The site on this target posed a problem of mixed chemistry. Small polar side chains, exposed hydrophobic groups and long basic residues lay close together across helices, strands and loops, so a binder had to cover nonpolar surface while accommodating the charges and hydrogen-bonding groups beside it. The target was an ArsR family transcriptional regulator from Thermodesulfobacteriota, possibly a single domain of it.

Target sequence: MDNDHLQRAAFLAKSLSDGNRLRILLLISASKKSVSAIVEALDLSQPLVSHHLKELKRSLLVKVEREGPFIYYELADTRILDVLRTLGEVATDLLSTRRTF

The starting design was a helical minibinder of 93 residues: GDEEYESLFTPEQRRRNREAQEGLEEASRRAAAMPEEEAAELRAALEEAGDAEEALERYYDENDELSREEHSELYDELFRKARRAAEVLERLQ

This is the structural model for those sequences.
Amino acid sequence: MDNDHLQRAAFLAKSLSDGNRLRILLLISASKKSVSAIVEALDLSQPLVSHHLKELKRSLLVKVEREGPFIYYELADTRILDVLRTLGEVATDLLSTRRTF
Amino acid sequence: GDEEYESLFTPEQRRRNREAQEGLEEASRRAAAMPEEEAAELRAALEEAGDAEEALERYYDENDELSREEHSELYDELFRKARRAAEVLERLQ
């Protein structure tokens, strides 16, 4: 793995460091969703959802499409779901060795 | 952080936004079920609401720090366009 590959991975990983962005990625994983559908499903305000969608768009993890009066977001590459699953498994394993009272 | 974005929206604005989006969904569904010539005015109103939403999303895209005043103006425009679409729908029923 060369240095450019690691820099690209870091670029994407930075966008994954927020729980609400992860919730958005999982929500739209089965099908594209309008902004209003994401707002409703996550019970967050639209300004907050739109902020996170901007960050995901800038990181190339989502793409946007307008259909009629609605703007929809969908995953740009579904392989991100495998990344999230593995990351979550590793995190769970690592945290299980920690003493948390 | 997230709290600054939550503070841009009062509880009243959050409720109004939810109601506006529900109204636009209904108007869109009804326009799709109408003959094309009967839906023309409703479809135009829906297009204007979409333009307003696109302007708001562009504002988020282009700005890392948001002005409460500019944000509120863009939301007011979206609410007005959504109300316009609802009014058109009511006249067609």

All structures and outcomes here were computed, and none was measured at the bench. Every edit was to the binder, and each variant was built on, and compared with, the running best.

## Variant 1: Glu47 to Gln

Changing Glu47 to Gln, in helix 3, made predicted binding much weaker. The glutamate had formed a salt bridge and a backbone hydrogen bond with target Arg66, and the variant could not be placed reliably. Glutamine keeps the shape but drops the charge, which suggested that the charge mattered.

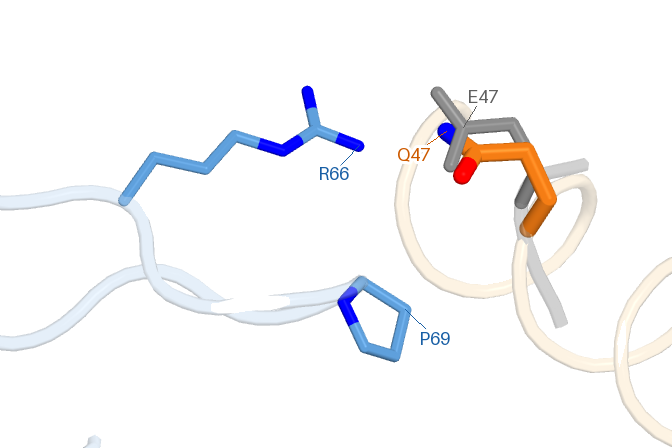
Glu47 to Gln near target Arg66 and Pro69, with the old side chain gray, the new one orange and target residues blue. Here and below, any dashes link polar atoms that lie close in one sampled model; the text goes by what most predictions agree on, which may be fewer bonds.

## Variant 2: Phe9 to Leu, Asp61 to Asn

Phe9 to Leu, in the first loop, and Asp61 to Asn, in helix 3, left predicted binding essentially unchanged. Leucine took over the ring's contact with target Pro47. Asparagine gave up the salt bridge to target Lys57 and the backbone hydrogen bond to Arg58, resting against Lys54 instead, so those interactions appeared replaceable.

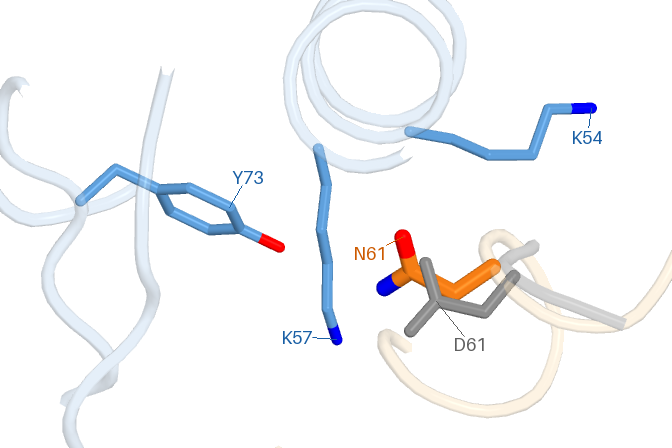
Asp61 to Asn beside target Lys54, Lys57 and Tyr73.

## Variant 3: Tyr60 to Phe

Tyr60 to Phe, in helix 3, gave a far poorer predicted binder. Tyrosine had lain against target Pro47 and Ser50, whereas phenylalanine kept only Ser50. Binder Glu57 traded its hydrogen bond to target Ser50 for a salt bridge with Lys57, and binder Arg14 lost target Asp43. The hydroxyl may have helped seat the ring, although it had no evident partner in the starting model.

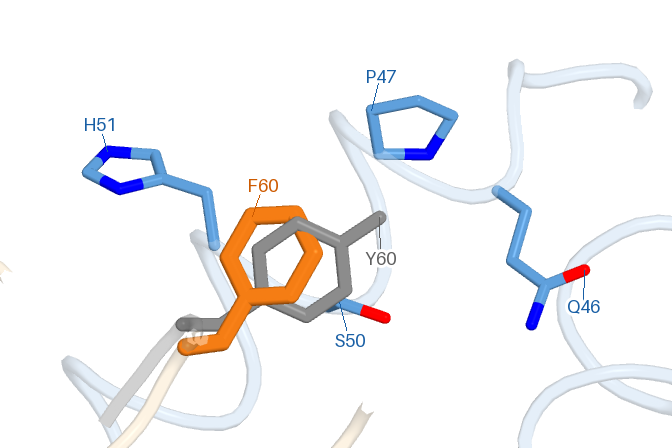
Tyr60 to Phe among target Gln46, Pro47, Ser50 and His51.

## Variant 4: Tyr75 to Met

With Tyr75 changed to Met, in helix 4, predicted binding was stronger. Tyrosine had touched and hydrogen-bonded to target Gln46, while methionine made no lasting contact. Binder Tyr5 gained a backbone hydrogen bond to target Ser45, but contacts with target His52 and Phe70 were lost, leaving no clear explanation for the gain. This variant became the running best.

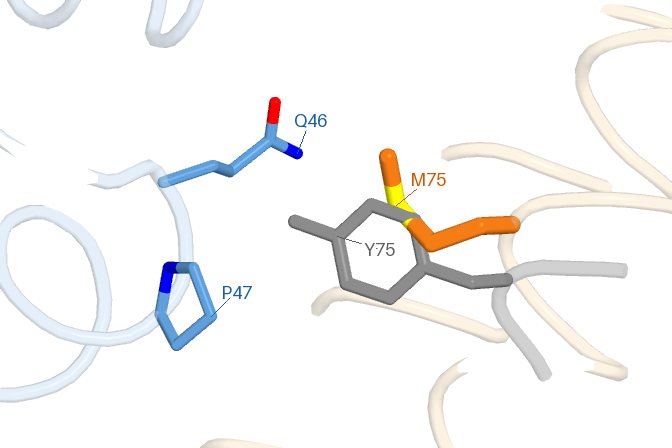
Tyr75 to Met near target Gln46 and Pro47.

## Variant 5: Glu6 to Phe, Phe9 to His

Pairing Glu6 to Phe, in helix 1, with Phe9 to His weakened predicted binding sharply. Glu6 had leaned on target Leu48, and Phe9 had covered target Ser45, Gln46 and Pro47. No dependable binding arrangement emerged. A bulky ring at position 6 may have fitted badly, but the edits could not be separated.

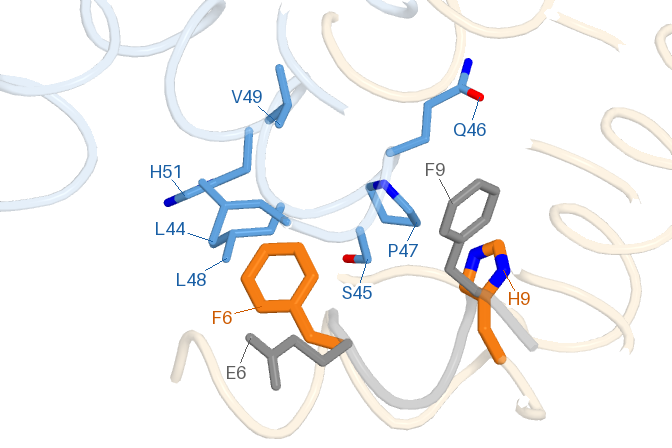
Glu6 to Phe and Phe9 to His along the target stretch from Leu44 to His51.

## Variant 6: Leu46 to Asp, Glu54 to Ser

Leu46 to Asp and Glu54 to Ser, both in helix 3, produced a much poorer predicted binder. Leucine had touched target Pro69, and glutamate had lain along target Ile71 and Arg66, pairing with the latter's charge. The variant's position was uncertain. Either a carboxylate beside proline or the loss of the acid facing arginine could have been responsible.

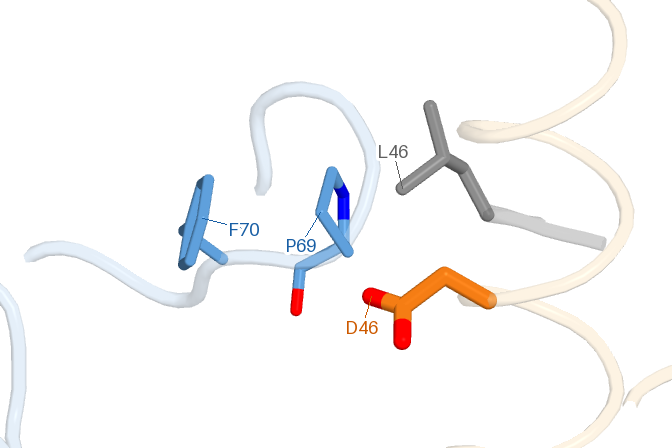
Leu46 to Asp near target Pro69 and Phe70, with the variant overlaid on the earlier design's pose.

## Variant 7: Phe9 to Glu, Arg18 to Glu

Predicted binding held about level with Phe9 to Glu and, in helix 2, Arg18 to Glu. Glu9 retained only the contact with target Pro47, and Glu18 lost the arginine's salt bridge to target Glu40. Meanwhile, binder Tyr60 gained a hydrogen bond to target Gln46 as binder Asn17 lost its own. Neither original side chain seemed essential, though such shifts may have compensated.

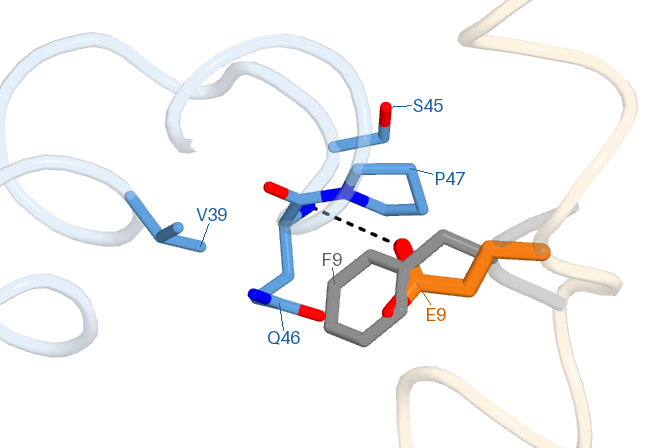
Phe9 to Glu beside target Val39, Ser45, Gln46 and Pro47.

## Variant 8: Glu54 to Asp, Asp61 to Tyr

The combination of Glu54 to Asp and Asp61 to Tyr was a far poorer predicted binder. The original acids had formed salt bridges with target Arg66 and Lys57, respectively, and the new complex could not be modelled with confidence. Aspartate may have been too short to reach target Arg66 and Ile71, but the tyrosine could also have contributed.

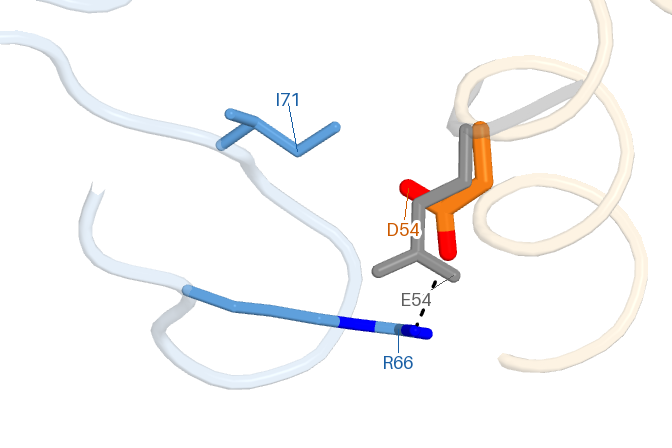
Glu54 to Asp facing target Arg66 and Ile71.

## Variant 9: Asn17 to Trp

Replacing Asn17 with Trp, in helix 2, strengthened predicted binding. Asparagine had hydrogen-bonded to target Gln46, and the indole lay against that residue instead. Binder Glu57 gained hydrogen bonds to target Gln46 and Tyr73, while binder Arg14 lost its links to target Asp43 and Leu44. The broad ring probably covered more surface while another group satisfied the glutamine. Trp17 joined Met75 in the running best.

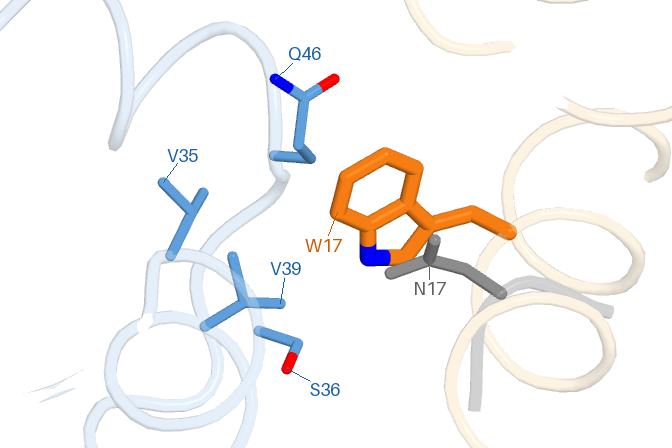
Asn17 to Trp among target Val35, Ser36, Val39 and Gln46.

## Variant 10: Leu46 to Phe, Asp61 to Ser

Predicted binding was much weaker with Leu46 to Phe and Asp61 to Ser. Phenylalanine still met target Pro69, but serine only grazed target Lys54 and Lys57, and binder Glu57 lost its hydrogen bond to target Tyr73. Since Asn61 had been tolerated, lost charge alone seemed an unlikely cause. Serine's small size or the bulk of Phe46 may have mattered.

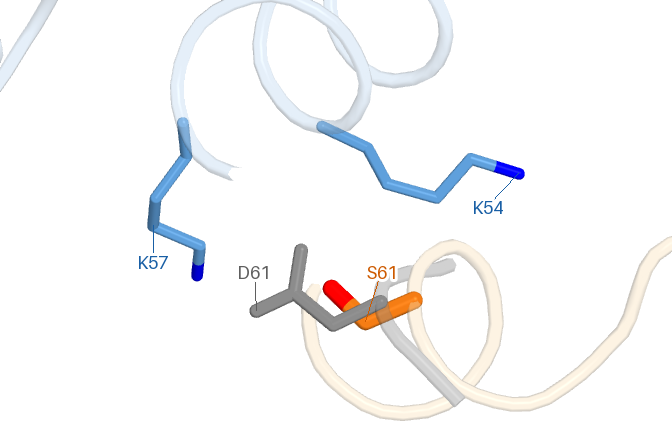
Asp61 to Ser near target Lys54 and Lys57.

## Variant 11: Asp64 to Val

Asp64 to Val, in the loop after helix 3, caused a large drop in predicted binding. Aspartate had formed salt bridges with target Lys54 and Arg58, whereas valine made no persistent contact. This basic patch apparently needed an acidic partner, although a branched side chain might also have disturbed the loop.

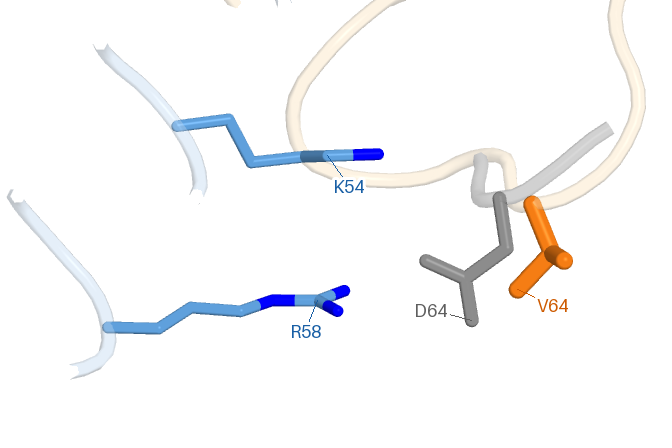
Asp64 to Val opposite target Lys54 and Arg58.

## Variant 12: Glu6 to Asp, Arg14 to Ile

Glu6 to Asp, together with Arg14 to Ile in helix 2, made a markedly poorer predicted binder. The shorter acid kept the hydrogen bond to target Ser45 but no longer reached Leu48. Isoleucine lost the arginine's contact with target Ser45, as did binder Phe9. Thinner coverage of this corner was a plausible cause, attributable to either edit.

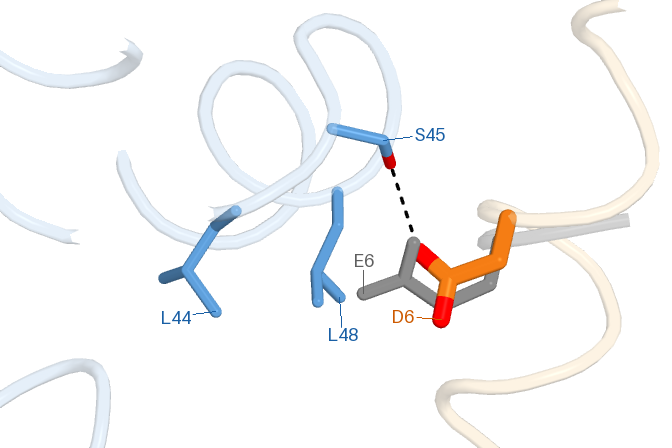
Glu6 to Asp beside target Leu44, Ser45 and Leu48.

## Variant 13: Glu53 to Gln, Asp61 to Trp

Glu53 to Gln, in helix 3, and Asp61 to Trp yielded a better predicted binder. Position 53 exchanged contact with target Ile71 for a hydrogen bond to the backbone of Pro69, which an amide can donate and a carboxylate cannot. Tryptophan gave up the salt bridge but spread across target Lys54, Lys57 and Val64, hydrogen-bonded to Tyr73 and kept the backbone bond to Arg58. Lysine's long hydrocarbon stem can suit an aromatic ring. Neither edit was tested alone, and both entered the running best.

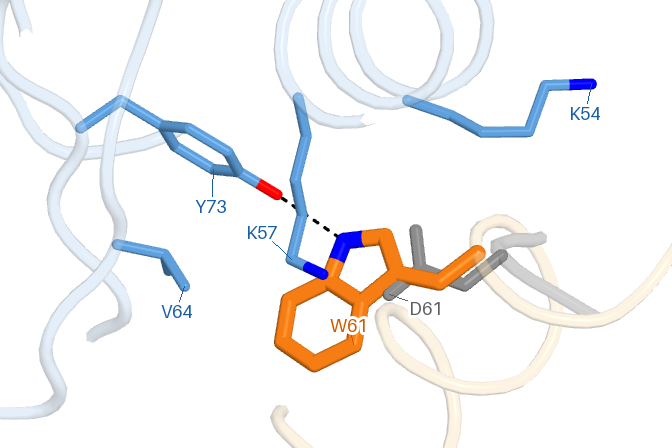
Asp61 to Trp among target Lys54, Lys57, Val64 and Tyr73.

## Variant 14: Gly50 to Ile

After Gly50 was changed to Ile, in helix 3, predicted binding was far weaker. Glycine had just brushed target Arg66, Gly68 and Pro69. Isoleucine pressed against Pro69, and binder Glu47 lost its salt bridge and backbone hydrogen bond to target Arg66. The added bulk probably kept the helix from approaching closely.

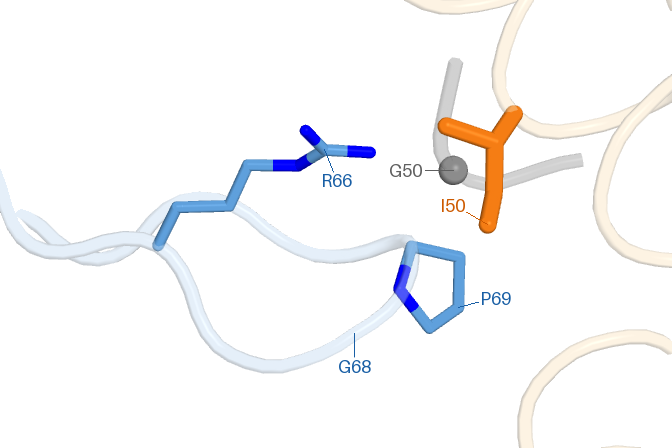
Gly50 to Ile facing target Arg66, Gly68 and Pro69.

## Variant 15: Leu46 to Ile

Leu46 to Ile made no appreciable difference to predicted binding. Leucine by now only skimmed target Pro69. Isoleucine made fuller contact and binder Leu24 also reached that proline, while binder Glu6 lost its hydrogen bond to target Ser45. Either aliphatic shape seemed adequate, and leucine stayed.

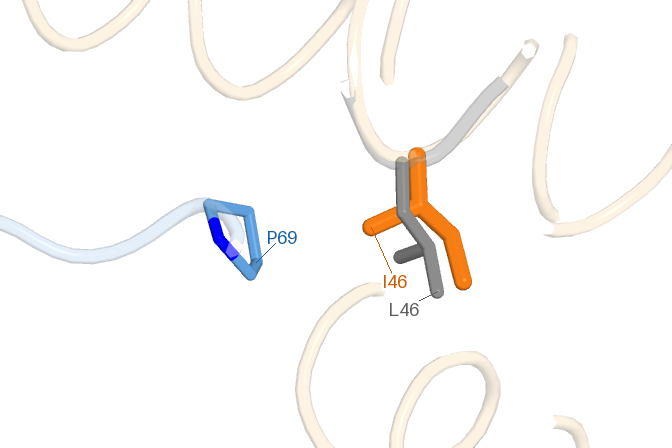
Leu46 to Ile next to target Pro69.

## Variant 16: Glu25 to Ala, Glu57 to Pro

The variant carrying Glu25 to Ala, in helix 2, and Glu57 to Pro, in helix 3, was a much poorer predicted binder. Alanine preserved the contact with target Phe70. Proline lost the hydrogen bonds to target Ser50 and Tyr73, and binder Tyr60 came away from target Gln46. Proline also disrupts helices, making it the likelier cause, though it was not isolated.

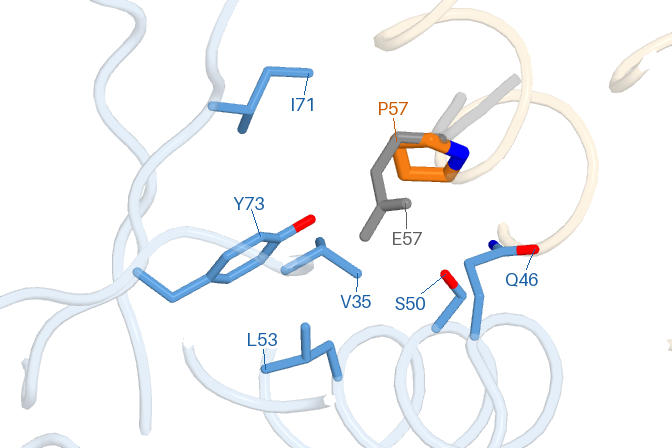
Glu57 to Pro with target Val35, Gln46, Ser50, Leu53, Ile71 and Tyr73.

## Variant 17: Leu8 to Val

Shortening Leu8 to Val, in helix 1, left predicted binding about the same. Both side chains touched target Pro47, although binder Trp17 lost contact with target Val35. A smaller hydrophobic group appeared sufficient, and the running best kept leucine.

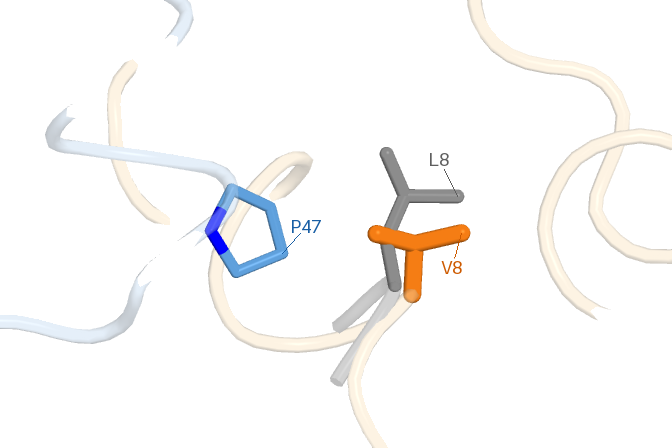
Leu8 to Val beside target Pro47.

## Variant 18: Tyr5 to Val

Tyr5 to Val, also in helix 1, was a comparable predicted binder. Valine still touched target Pro47 and His51, but lost the contact with Leu48 and the hydrogen bond to His51. Binder Leu8 also slipped off target Pro47. These interactions seemed to contribute little, and the edit was not carried forward.

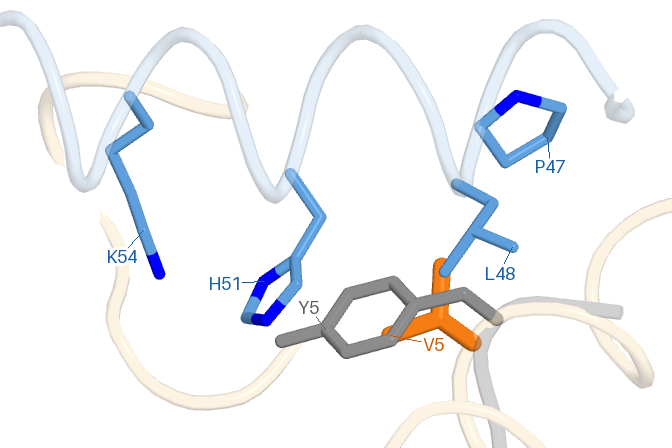
Tyr5 to Val near target Pro47, Leu48, His51 and Lys54.

## Variant 19: Glu54 to Arg, Tyr60 to Glu

Glu54 to Arg with Tyr60 to Glu left predicted binding far weaker. Arg54 put a positive charge beside target Arg66, which also lost its salt bridges to binder Glu47 and Asp51. Glu60 hydrogen-bonded to target Gln46, Ser50 and the Lys54 backbone, but lacked the ring that had covered Pro47. Repulsion and lost packing could both have contributed.

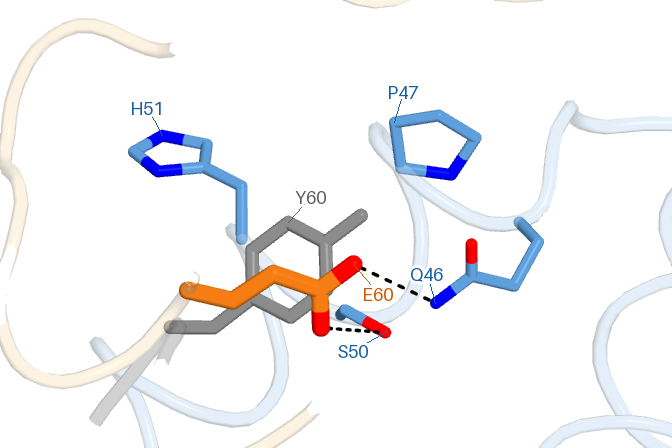
Tyr60 to Glu among target Gln46, Pro47, Ser50 and His51.

## What the predictions favored

The best design overall was variant 13, which combined Tyr75 to Met, Asn17 to Trp, Glu53 to Gln and Asp61 to Trp. It was a far better predicted binder than the start, with a confidently modelled interface.

Final sequence: GDEEYESLFTPEQRRRWREAQEGLEEASRRAAAMPEEEAAELRAALEEAGDAQEALERYYWENDELSREEHSELMDELFRKARRAAEVLERLQ

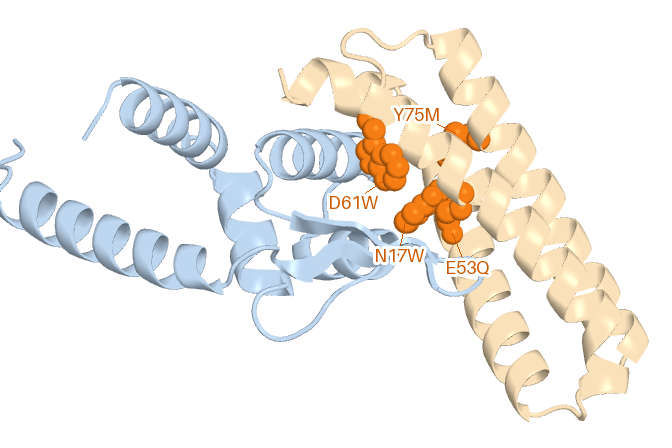
The whole final complex, with the target pale blue, the binder pale orange and side chains differing from the start as orange spheres.

The predictions favored acids from the binder opposite the target's arginines: Glu47, Asp51 and Glu54 around Arg66, and Asp64 at Arg58. Single edits supported this for positions 47 and 64, while Glu54 was changed only alongside other residues and Asp51 was never tested. Nearby, binder Gly50 appeared to provide necessary clearance.

Large aromatics with a polar group suited the mixed surfaces. In the final model, binder Trp17 covered target Val35, Ser36, Val39 and Gln46, and binder Tyr60 lay over target Gln46, Pro47 and Ser50, hydrogen-bonding to the glutamine. Binder Trp61 spanned target Lys54, Lys57 and Val64, though it shared its credit with Gln53. Binder Glu57 added hydrogen bonds to target Ser50 and Tyr73. Met was preferred to Tyr at position 75, for unclear reasons, while binder positions 5, 8, 9 and 18 tolerated some change, and position 46 accepted Leu or Ile.

The clearest things to avoid in the binder were neutralizing Glu47 or Asp64, adding bulk at position 50 and removing the hydroxyl from Tyr60. With less certainty, because the edits came in pairs, the predictions also argued against shortening or reversing the acid at position 54, placing proline at 57 and disturbing Glu6 and its neighbours around target Ser45 and Leu48.